# Side-chain requirements of a nanobody directed at Vibrio YfiA

The target is YfiA, a ribosome hibernation protein from Vibrio. The site addressed here brings together helix, strand and loop segments, and combines hydrophobic side chains with several acidic ones. Every structure and binding outcome below comes from computational prediction rather than measurement.

Target sequence: MKLNITGKNIEITSAIRNHIESKFKKLEKWQTDIISCQTTFSEEPGKQMKFEAVIKVPKGQLIASAIHEDLYAAINEVEQKLERQLNKLQHKPDARRAEKPEVVEEE

Starting nanobody sequence: QVQLQESGGGLVQAGGSLRLTCALSERVSDFWILGWFRQPPGKEREFVASLLLIIRLPHYTDSVKGRFTISRDNAENTLYLQMNSLKTEDTAVYYCAAKETTRVRFTPEDVYWGQGTQVTVSS

Co-folded model of the target and the binder:
């Protein structure tokens, strides 16, 4: 998948990039084609960091974010939220051949 | 284990500048936070500045913002504290500190400490 990582007034080192790439590779196990993934770090009050991800899929987008003082915990929480959304999308019942996936946002 | 050695302390006039140096005994990975604490006379050790290496994020205690700058020379395994516009209340023993973490906040648990260097600011 095409992954973009930015930080608001923050340097994105190879260590943090590699970790995000490794964690988000797990999202490829779902049958939904991921077109692109935009991720952003920003600093929050109280010495916390926000990590946000927007993934584009054929019929919409999925959004998740987390705030944590541990950068890796924030990344992991966002990845887990996106997995849950992808799982709901894949397991959504076929409402008499409607075949319209629902996009679910989690924060 | 990583060992830390401070240098560059001394006596300086109020309004002056001083640069503290902390040599690390070995290269640390980006999964570290490096920083400076100080202990003023008769007070407990207090946080001054930190640099979270994984995102190069500096933090400062409010009383030093705009006057002190934390920086690092990765090639020399060296941490710096540039102290400008020094005040008599900056008088303290300054300690270099390091901890393996991905947390933004530099807490004092499980920290490698230097032995300290005295900074004295005279009026």
């Amino acid at each position: 998948m095409k992954l973009n990582i930015t930080g608001k007034n923050i340097e994105i080192t190879s260590a943090i990039r590699n970790h995000i790439e490794s964690k988000f590779k797990k999202l490829e196990k779902w049958q939904t084609d991921i077109i692109s993934c935009q991720t952003t770090f920003s600093e929050e009050p109280g010495k916390q960091m926000k990590f946000e991800a927007v993934i584009k899929v054929p019929k919409g987008q999925l959004i998740a974010s987390a705030i944590h003082e541990d950068l890796y915990a924030a990344i992991n929480e966002v990845e887990q939220k996106l997995e849950r959304q992808l799982n709901k999308l894949q397991h959504k019942p076929d409402a008499r051949r409607a075949e319209k996936p629902e996009v679910v946002e989690e924060e | 284990q990583v060992q830390l050695q401070e240098s560059g302390g001394g006596l300086v006039q109020a309004g002056g500048s001083l640069r503290l140096t902390c040599a690390l005994s070995e290269r640390v990975s980006d999964f570290w936070i490096l920083g400076w604490f100080r202990q003023p006379p008769g007070k407990e050790r207090e946080f001054v500045a930190s640099l979270l290496l994984i995102i190069r994020l500096p933090h400062y205690t409010d009383s030093v913002k705009g006057r002190f700058t934390i920086s690092r020379d990765n090639a020399e395994n060296t941490l710096y504290l540039q102290m400008n516009s020094l005040k008599t209340e900056d008088t303290a023993v300054y300690y270099c500190a390091a901890k393996e973490t991905t947390r933004v906040r530099f807490t004092p648990e499980d920290v490698y400490w230097g032995q300290g260097t005295q900074v004295t600011v005279s009026s």

Residues are numbered sequentially along each chain, not by an antibody scheme. In the starting model, Ile54 and Ile55 of the binder's CDR2 loop meet a hydrophobic patch formed by target Ile10, Ala15, Ile16, Met49, Leu71 and Tyr72. The CDR3 loop forms backbone hydrogen bonds with target Glu69 and Leu71. Each step modifies the best design so far, called the baseline, and is compared with it. All substitutions are in the binder.

## 1. Position 103

Tyrosine in place of Arg103 is predicted to hurt binding. The arginine forms a salt bridge with target Glu69 and lies against Asp70. Tyrosine touches both acids but cannot complement their charge, a loss that probably outweighs new contacts from binder Leu52 and Val104 to target Leu71. The starting design remains the baseline.

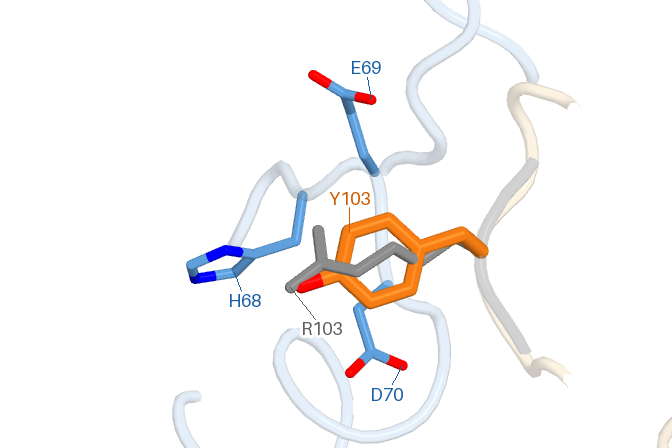
Tyrosine (orange) in place of Arg103 (gray), with target His68, Glu69 and Asp70 in blue. Throughout, dashed lines are the polar contacts of just the one model drawn; the text follows the consensus of the predictions, so the two can differ.

## 2. Position 31

Introducing leucine in place of Phe31 increases the predicted affinity. In CDR1, phenylalanine contacts target Ala15 and Tyr72, whereas leucine retains only Tyr72. A smaller side chain may fit more comfortably beside that ring, although the contacts alone do not explain the gain. Leu31 enters the baseline.

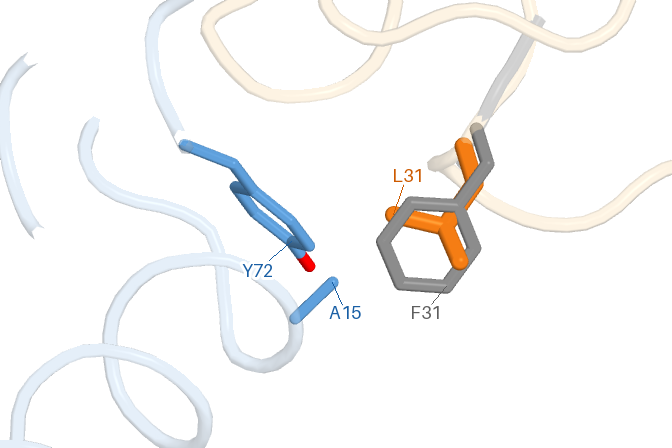
Leucine in place of Phe31, beside target Ala15 and Tyr72.

## 3. Position 55

For tyrosine in place of Ile55, binding is expected to fall sharply. Isoleucine sits among target Ile10, Met49 and Leu71, while its backbone hydrogen-bonds to that of Glu11. The variant cannot be placed reliably on the target, suggesting that this hydrophobic recess is ill suited to a large ring with a polar tip. Ile55 stays.

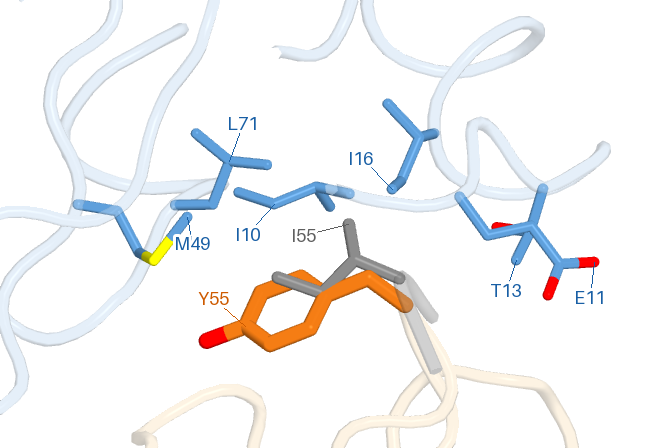
Tyrosine in place of Ile55, among target Ile10, Glu11, Met49 and Leu71.

## 4. Positions 31, 32, 104 and 106

With histidine in place of Leu31, tyrosine in place of Trp32, proline in place of Val104 and leucine in place of Phe106, the binder is predicted to grip far more loosely than the baseline. No dependable bound arrangement emerges. In the retained baseline, Leu31 touches target Tyr72, Trp32 and Phe106 make no lasting contact, and Val104 pairs its backbone with target Glu69. Proline lacks an amide hydrogen for such pairing, making it a plausible, though unisolated, cause.

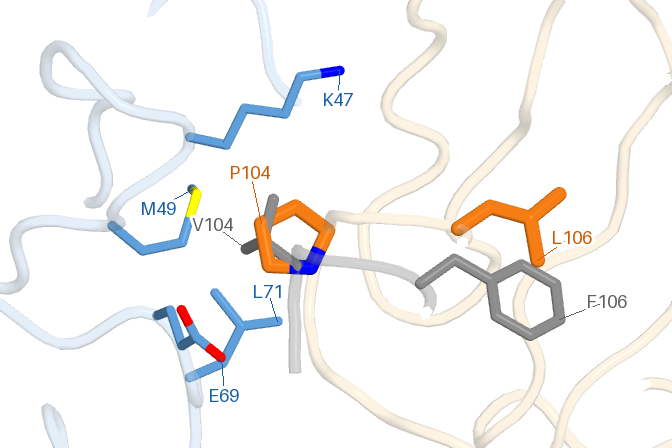
Proline in place of Val104 and leucine in place of Phe106, with target Lys47, Met49, Glu69 and Leu71.

## 5. Position 56

Carrying threonine in place of Arg56, the binder is computed to bind worse than the baseline. Arginine rests against target Glu11 and Thr13; threonine adds a hydrogen bond to Glu11 but loses Thr13. Elsewhere, binder Asp30 reaches target Ala15, and binder Leu57 leaves target Glu43. These mixed changes offer no clear explanation, and the substitution is dropped.

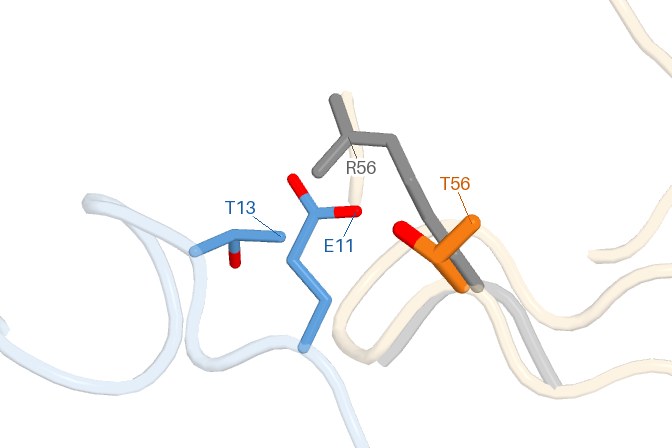
Threonine in place of Arg56, beside target Glu11 and Thr13.

## 6. Positions 54, 57, 103 and 105

The variant with glutamate in place of Ile54, phenylalanine in place of Leu57, glutamate in place of Arg103 and threonine in place of Arg105 is expected to bind far less tightly than the baseline. Its position on the target is unresolved. It removes both arginines that pair with target Glu69 and puts a charge where Ile54 meets target Ala15, Ile16 and Tyr72. Either change could be costly, and the set is discarded.

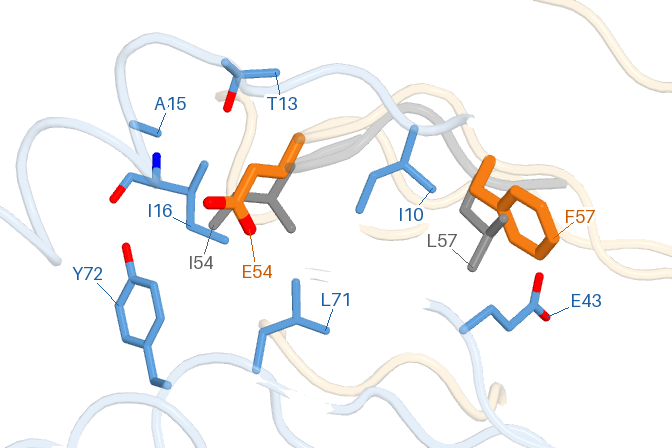
Glutamate in place of Ile54 and phenylalanine in place of Leu57, overlaid on the baseline pose near target Ala15, Ile16, Glu43 and Tyr72.

## 7. Positions 56, 59, 102 and 105

Together, leucine in place of Arg56, lysine in place of His59, serine in place of Thr102 and glutamine in place of Arg105 are predicted to hurt binding severely. In the baseline, His59 hydrogen-bonds to target Glu43, Thr102 to target Asp70, and Arg105 to the backbone of target Gly46. Disturbing several polar contacts at once may be responsible, but the variant yields no trustworthy complex to inspect. The baseline stands.

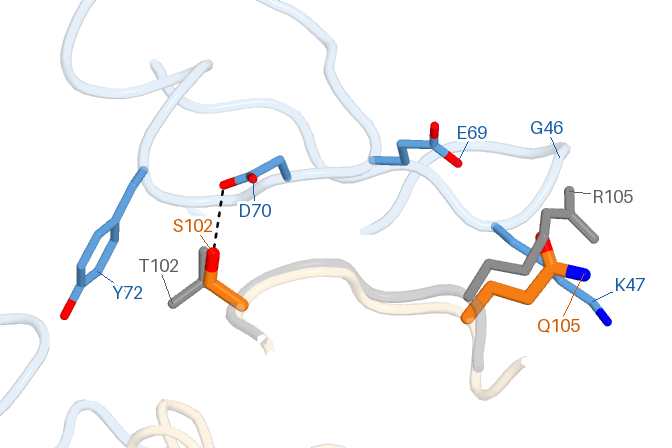
Serine in place of Thr102 and glutamine in place of Arg105, with target Gly46, Glu69, Asp70 and Tyr72.

## 8. Position 55

Introducing serine in place of Ile55 greatly decreases the predicted affinity, and the binding mode becomes uncertain. Small, polar serine presumably leaves the space between target Ile10, Met49 and Leu71 unfilled. Taken with step 3, this suggests that the recess selects for both shape and hydrophobicity. Isoleucine is kept.

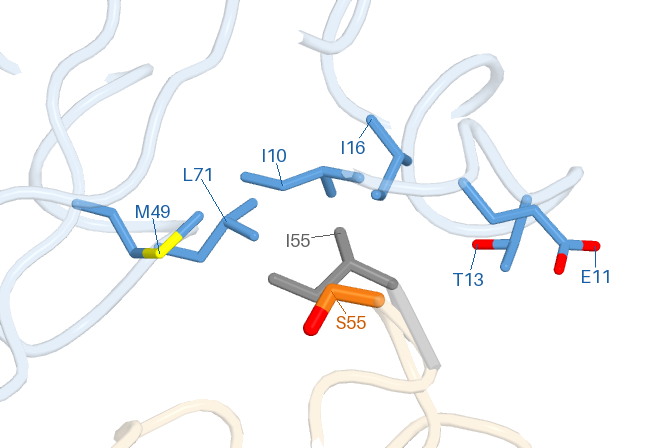
Serine in place of Ile55, among target Ile10, Ile16, Met49 and Leu71.

## 9. Positions 31, 59, 105 and 111

For histidine in place of Leu31, arginine in place of His59, serine in place of Arg105 and alanine in place of Val111, binding is expected to rise. His31 adds a hydrogen bond to target Tyr72, and Arg59 turns the hydrogen bond with target Glu43 into a salt bridge. Ser105 keeps contact with target Lys47 but gives up Gly46 and Glu69, while Ala111 stays out of contact.

Packing also shifts: binder Leu52, Ile55 and Val104 gain target Leu71, Ile16 and Gln48 respectively, while binder Ile55 and Leu57 lose target Met49 and Glu43. No single substitution can take the credit, but the Arg105 salt bridge appears dispensable in this combination. All four enter the baseline.

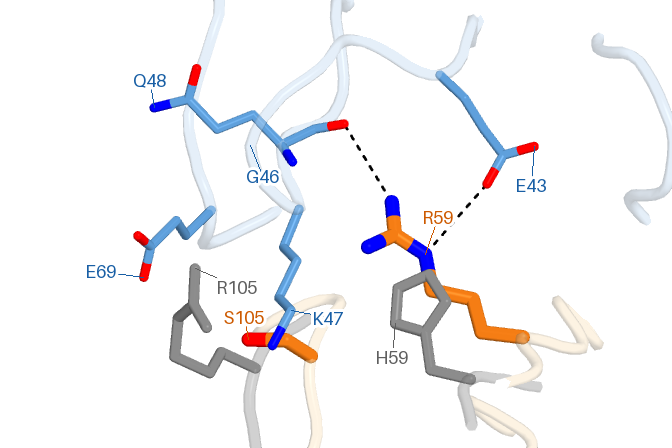
Arginine in place of His59 and serine in place of Arg105, with target Glu43, Gly46, Lys47 and Glu69.

## 10. Positions 52, 54, 55 and 59

With glycine in place of Leu52, arginine in place of Ile54, tyrosine in place of Ile55 and phenylalanine in place of Arg59, the modelled grip is far looser than the baseline's. The binder finds no convincing placement. Three aliphatic side chains facing the target's hydrophobic patch are replaced, and the charge that pairs with target Glu43 is removed. Tyr55, already unfavorable alone, probably contributes. None is retained.

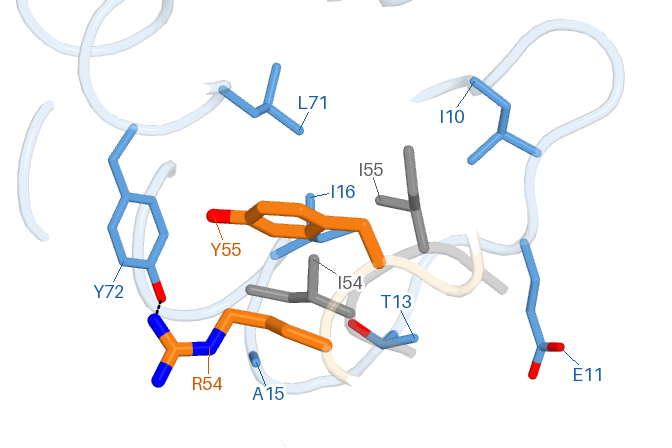
Tyrosine in place of Ile55 and arginine in place of Ile54, with target Ile10, Ile16, Leu71 and Tyr72.

## 11. Positions 54, 57, 58 and 59

Carrying valine in place of Ile54, isoleucine in place of Leu57, valine in place of Pro58 and lysine in place of Arg59, the binder is predicted to bind far worse. The shorter Val54 keeps target Thr13 and Tyr72 but loses Ala15 and Ile16, and Val58 loses a marginal contact with target Asn9. Lys59 preserves the salt bridge, Ile57 engages target Ile10 and Met49, and binder Arg56 gains a salt bridge to target Glu11. Poorer packing at position 54 or loss of proline's rigidity may outweigh these gains. The baseline is unchanged.

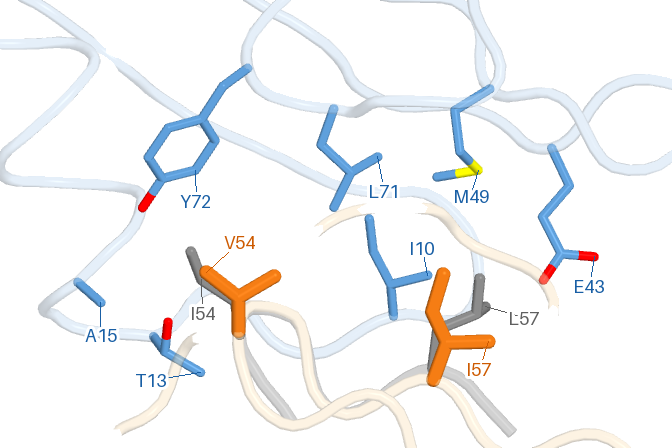
Valine in place of Ile54 and isoleucine in place of Leu57, with target Ile10, Ala15, Met49 and Tyr72.

## 12. Positions 31, 56, 59 and 103

The variant with proline in place of His31, tyrosine in place of Arg56, lysine in place of Arg59 and glutamate in place of Arg103 is expected to bind much less tightly. Glu103 brings negative charge close to target Glu69 and Asp70, probably turning attraction into repulsion, and binder Val104 loses its packing against Glu69. Pro31, Tyr56 and Lys59 also lose contact with target Tyr72, Thr13 and Glu43 respectively, so the cost may be shared. The set is rejected.

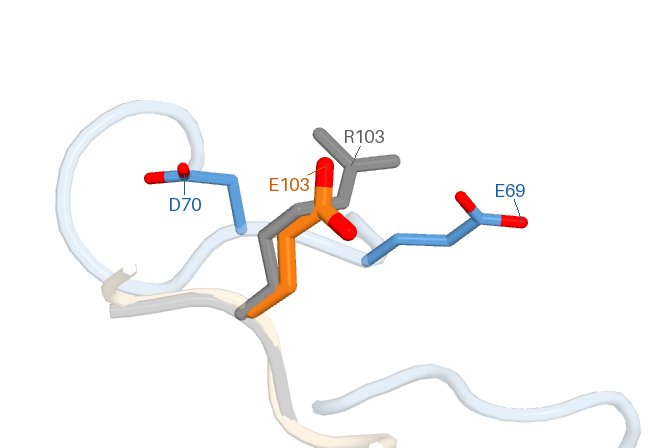
Glutamate in place of Arg103, beside target Glu69 and Asp70.

## 13. Positions 54, 102, 103 and 104

Proline in place of Ile54, valine in place of Thr102, glutamine in place of Arg103 and alanine in place of Val104 together hurt predicted binding greatly. No reliable complex forms in the model. Valine lacks a hydroxyl for target Asp70, glutamine lacks a charge for Glu69, alanine offers less surface to Met49 and Leu71, and proline may distort the backbone beside Thr13. Both main binding loops are probably compromised, and the baseline stands.

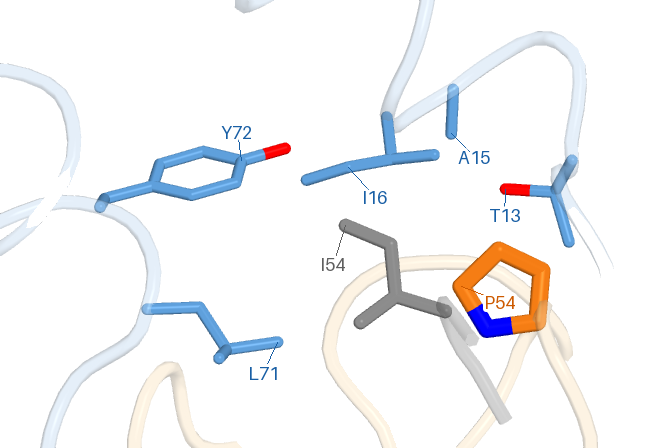
Proline in place of Ile54, overlaid on the baseline pose near target Thr13, Ala15, Ile16 and Tyr72.

## 14. Positions 30, 55, 59 and 102

For arginine in place of Asp30, methionine in place of Ile55, lysine in place of Arg59 and tryptophan in place of Thr102, binding is expected to fall steeply. The bound geometry is too uncertain to interpret. Tryptophan may crowd the spot where threonine meets target Asp70, Leu71 and Tyr72, and unbranched methionine may fit poorly against target Ile10 and Ile16. None of the four is kept.

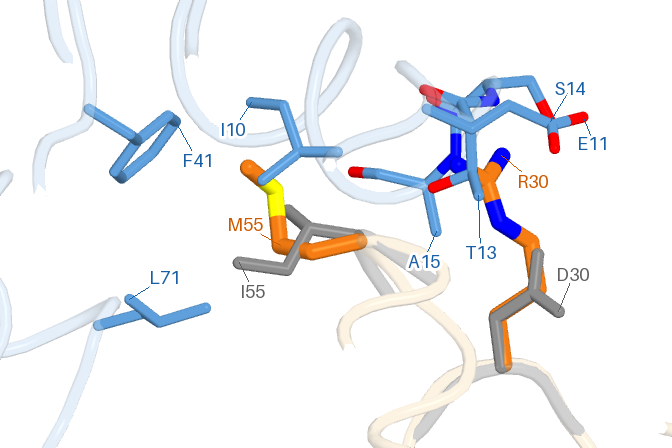
Methionine in place of Ile55 and arginine in place of Asp30, overlaid on the baseline pose near target Ile10, Thr13, Phe41 and Leu71.

## 15. Position 58

With alanine in place of Pro58, the binder is predicted to grip more loosely than the baseline. Proline only grazes target Asn9, and alanine makes no persistent contact, yet binder Leu52 also loses target Leu71. This suggests that proline acts indirectly, its ring holding CDR2 in a suitable shape. Pro58 stays.

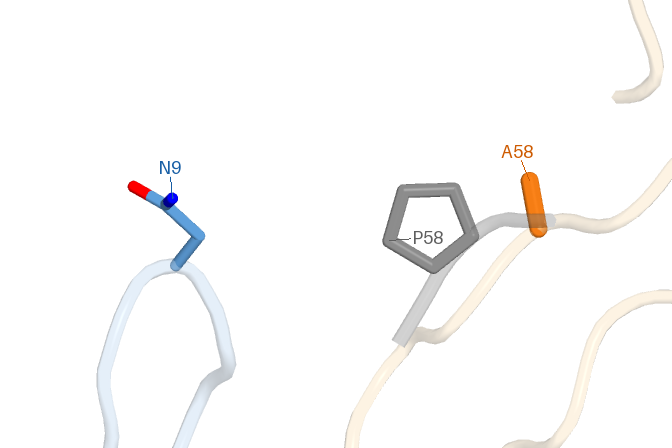
Alanine in place of Pro58, with target Asn9.

## 16. Positions 28, 56, 101 and 106

Carrying isoleucine in place of Val28, glycine in place of Arg56, serine in place of Thr101 and leucine in place of Phe106, the binder is computed to bind better. Positions 28, 101 and 106 make no consistent target contact before or after. Gly56 gives up arginine's packing against target Glu11 and Thr13, while neighboring Leu57 gains target Met49. Glycine's backbone freedom may let the loop settle, although its effect is not isolated. All four enter the baseline.

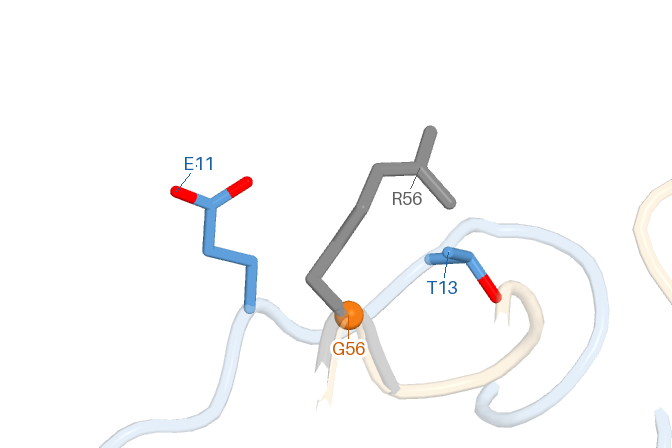
Glycine in place of Arg56, beside target Glu11 and Thr13.

## 17. Positions 52, 53, 54 and 55

The variant with isoleucine in place of both Leu52 and Leu53, leucine in place of Ile54 and asparagine in place of Ile55 is expected to bind far less tightly. It has no well-defined bound orientation. Three substitutions alter only branching, but asparagine puts a polar amide where isoleucine contacts target Ile10, Ile16, Phe41 and Leu71. Steps 3 and 8 make it the leading suspect. The baseline is retained.

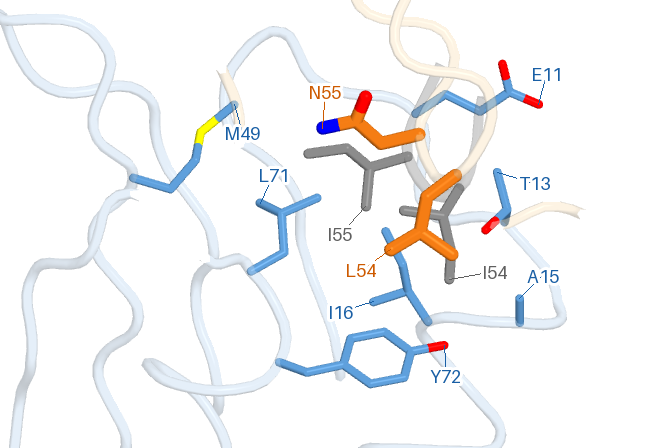
Leucine in place of Ile54 and asparagine in place of Ile55, with target Ala15, Ile16, Leu71 and Tyr72.

## 18. Positions 57, 103, 104 and 105

Glycine in place of Leu57, lysine in place of Arg103, methionine in place of Val104 and threonine in place of Ser105 are together predicted to hurt binding severely. Lys103 and Met104 preserve most of their predecessors' contacts, although Thr105 only brushes target Lys47. Gly57 loses target Ile10 and Met49, binder Ile54 and Ile55 both lose target Ile16, and the Ile55 backbone bond to target Glu11 disappears. Despite new contacts with target Ala15 and Leu71, CDR2 seems partly unseated. The set is dropped.

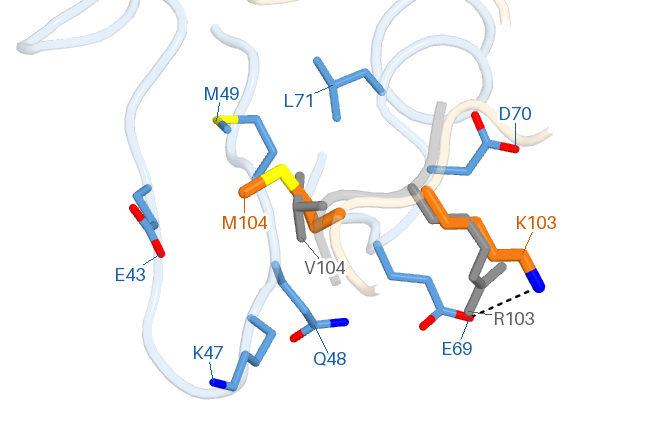
Methionine in place of Val104 and lysine in place of Arg103, with target Lys47, Met49, Glu69 and Asp70.

## The resulting design and the preferences of the site

The best design is that of step 16, which is predicted, with a confidently modelled interface, to bind far better than the starting nanobody. It differs from the start by Ile28, His31, Gly56, Arg59, Ser101, Ser105, Leu106 and Ala111.

Final nanobody sequence: QVQLQESGGGLVQAGGSLRLTCALSERISDHWILGWFRQPPGKEREFVASLLLIIGLPRYTDSVKGRFTISRDNAENTLYLQMNSLKTEDTAVYYCAAKESTRVSLTPEDAYWGQGTQVTVSS

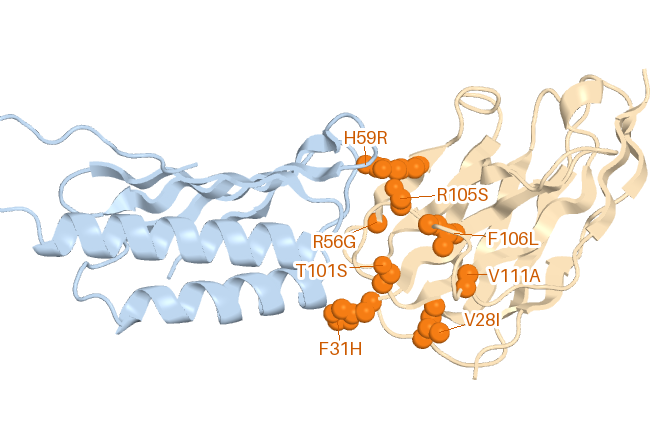
The final complex, with the target in pale blue, the binder in pale orange and side chains that differ from the start as orange spheres.

The predictions favor branched aliphatic side chains in CDR2. Binder Ile54 covers target Ala15, Ile16 and Tyr72, while Ile55 fits among target Ile10, Ile16, Phe41 and Leu71. Binder Leu52 and Leu57 extend this surface, and Pro58 appears to support it. In CDR3, they favor Thr102 and Val104, whose backbones pair with target Leu71 and Glu69, and a positive charge at position 103 facing target Glu69 and Asp70.

The binder's periphery is more permissive. Leucine is preferred to phenylalanine at position 31, and hydrogen-bonding His31, Gly56, Arg59 and Ser105 all belong to improved combinations, though none is tested alone. In the final model, Arg59 lies against target Lys47 without its earlier salt bridge.

The predictions argue most directly against tyrosine or serine at binder position 55, and also against tyrosine at 103, threonine at 56 and alanine at 58. Combined substitutions further caution against shortening or charging position 54, stripping the side chain from 57, and placing bulk at 102, an acid at 103 or proline at 104.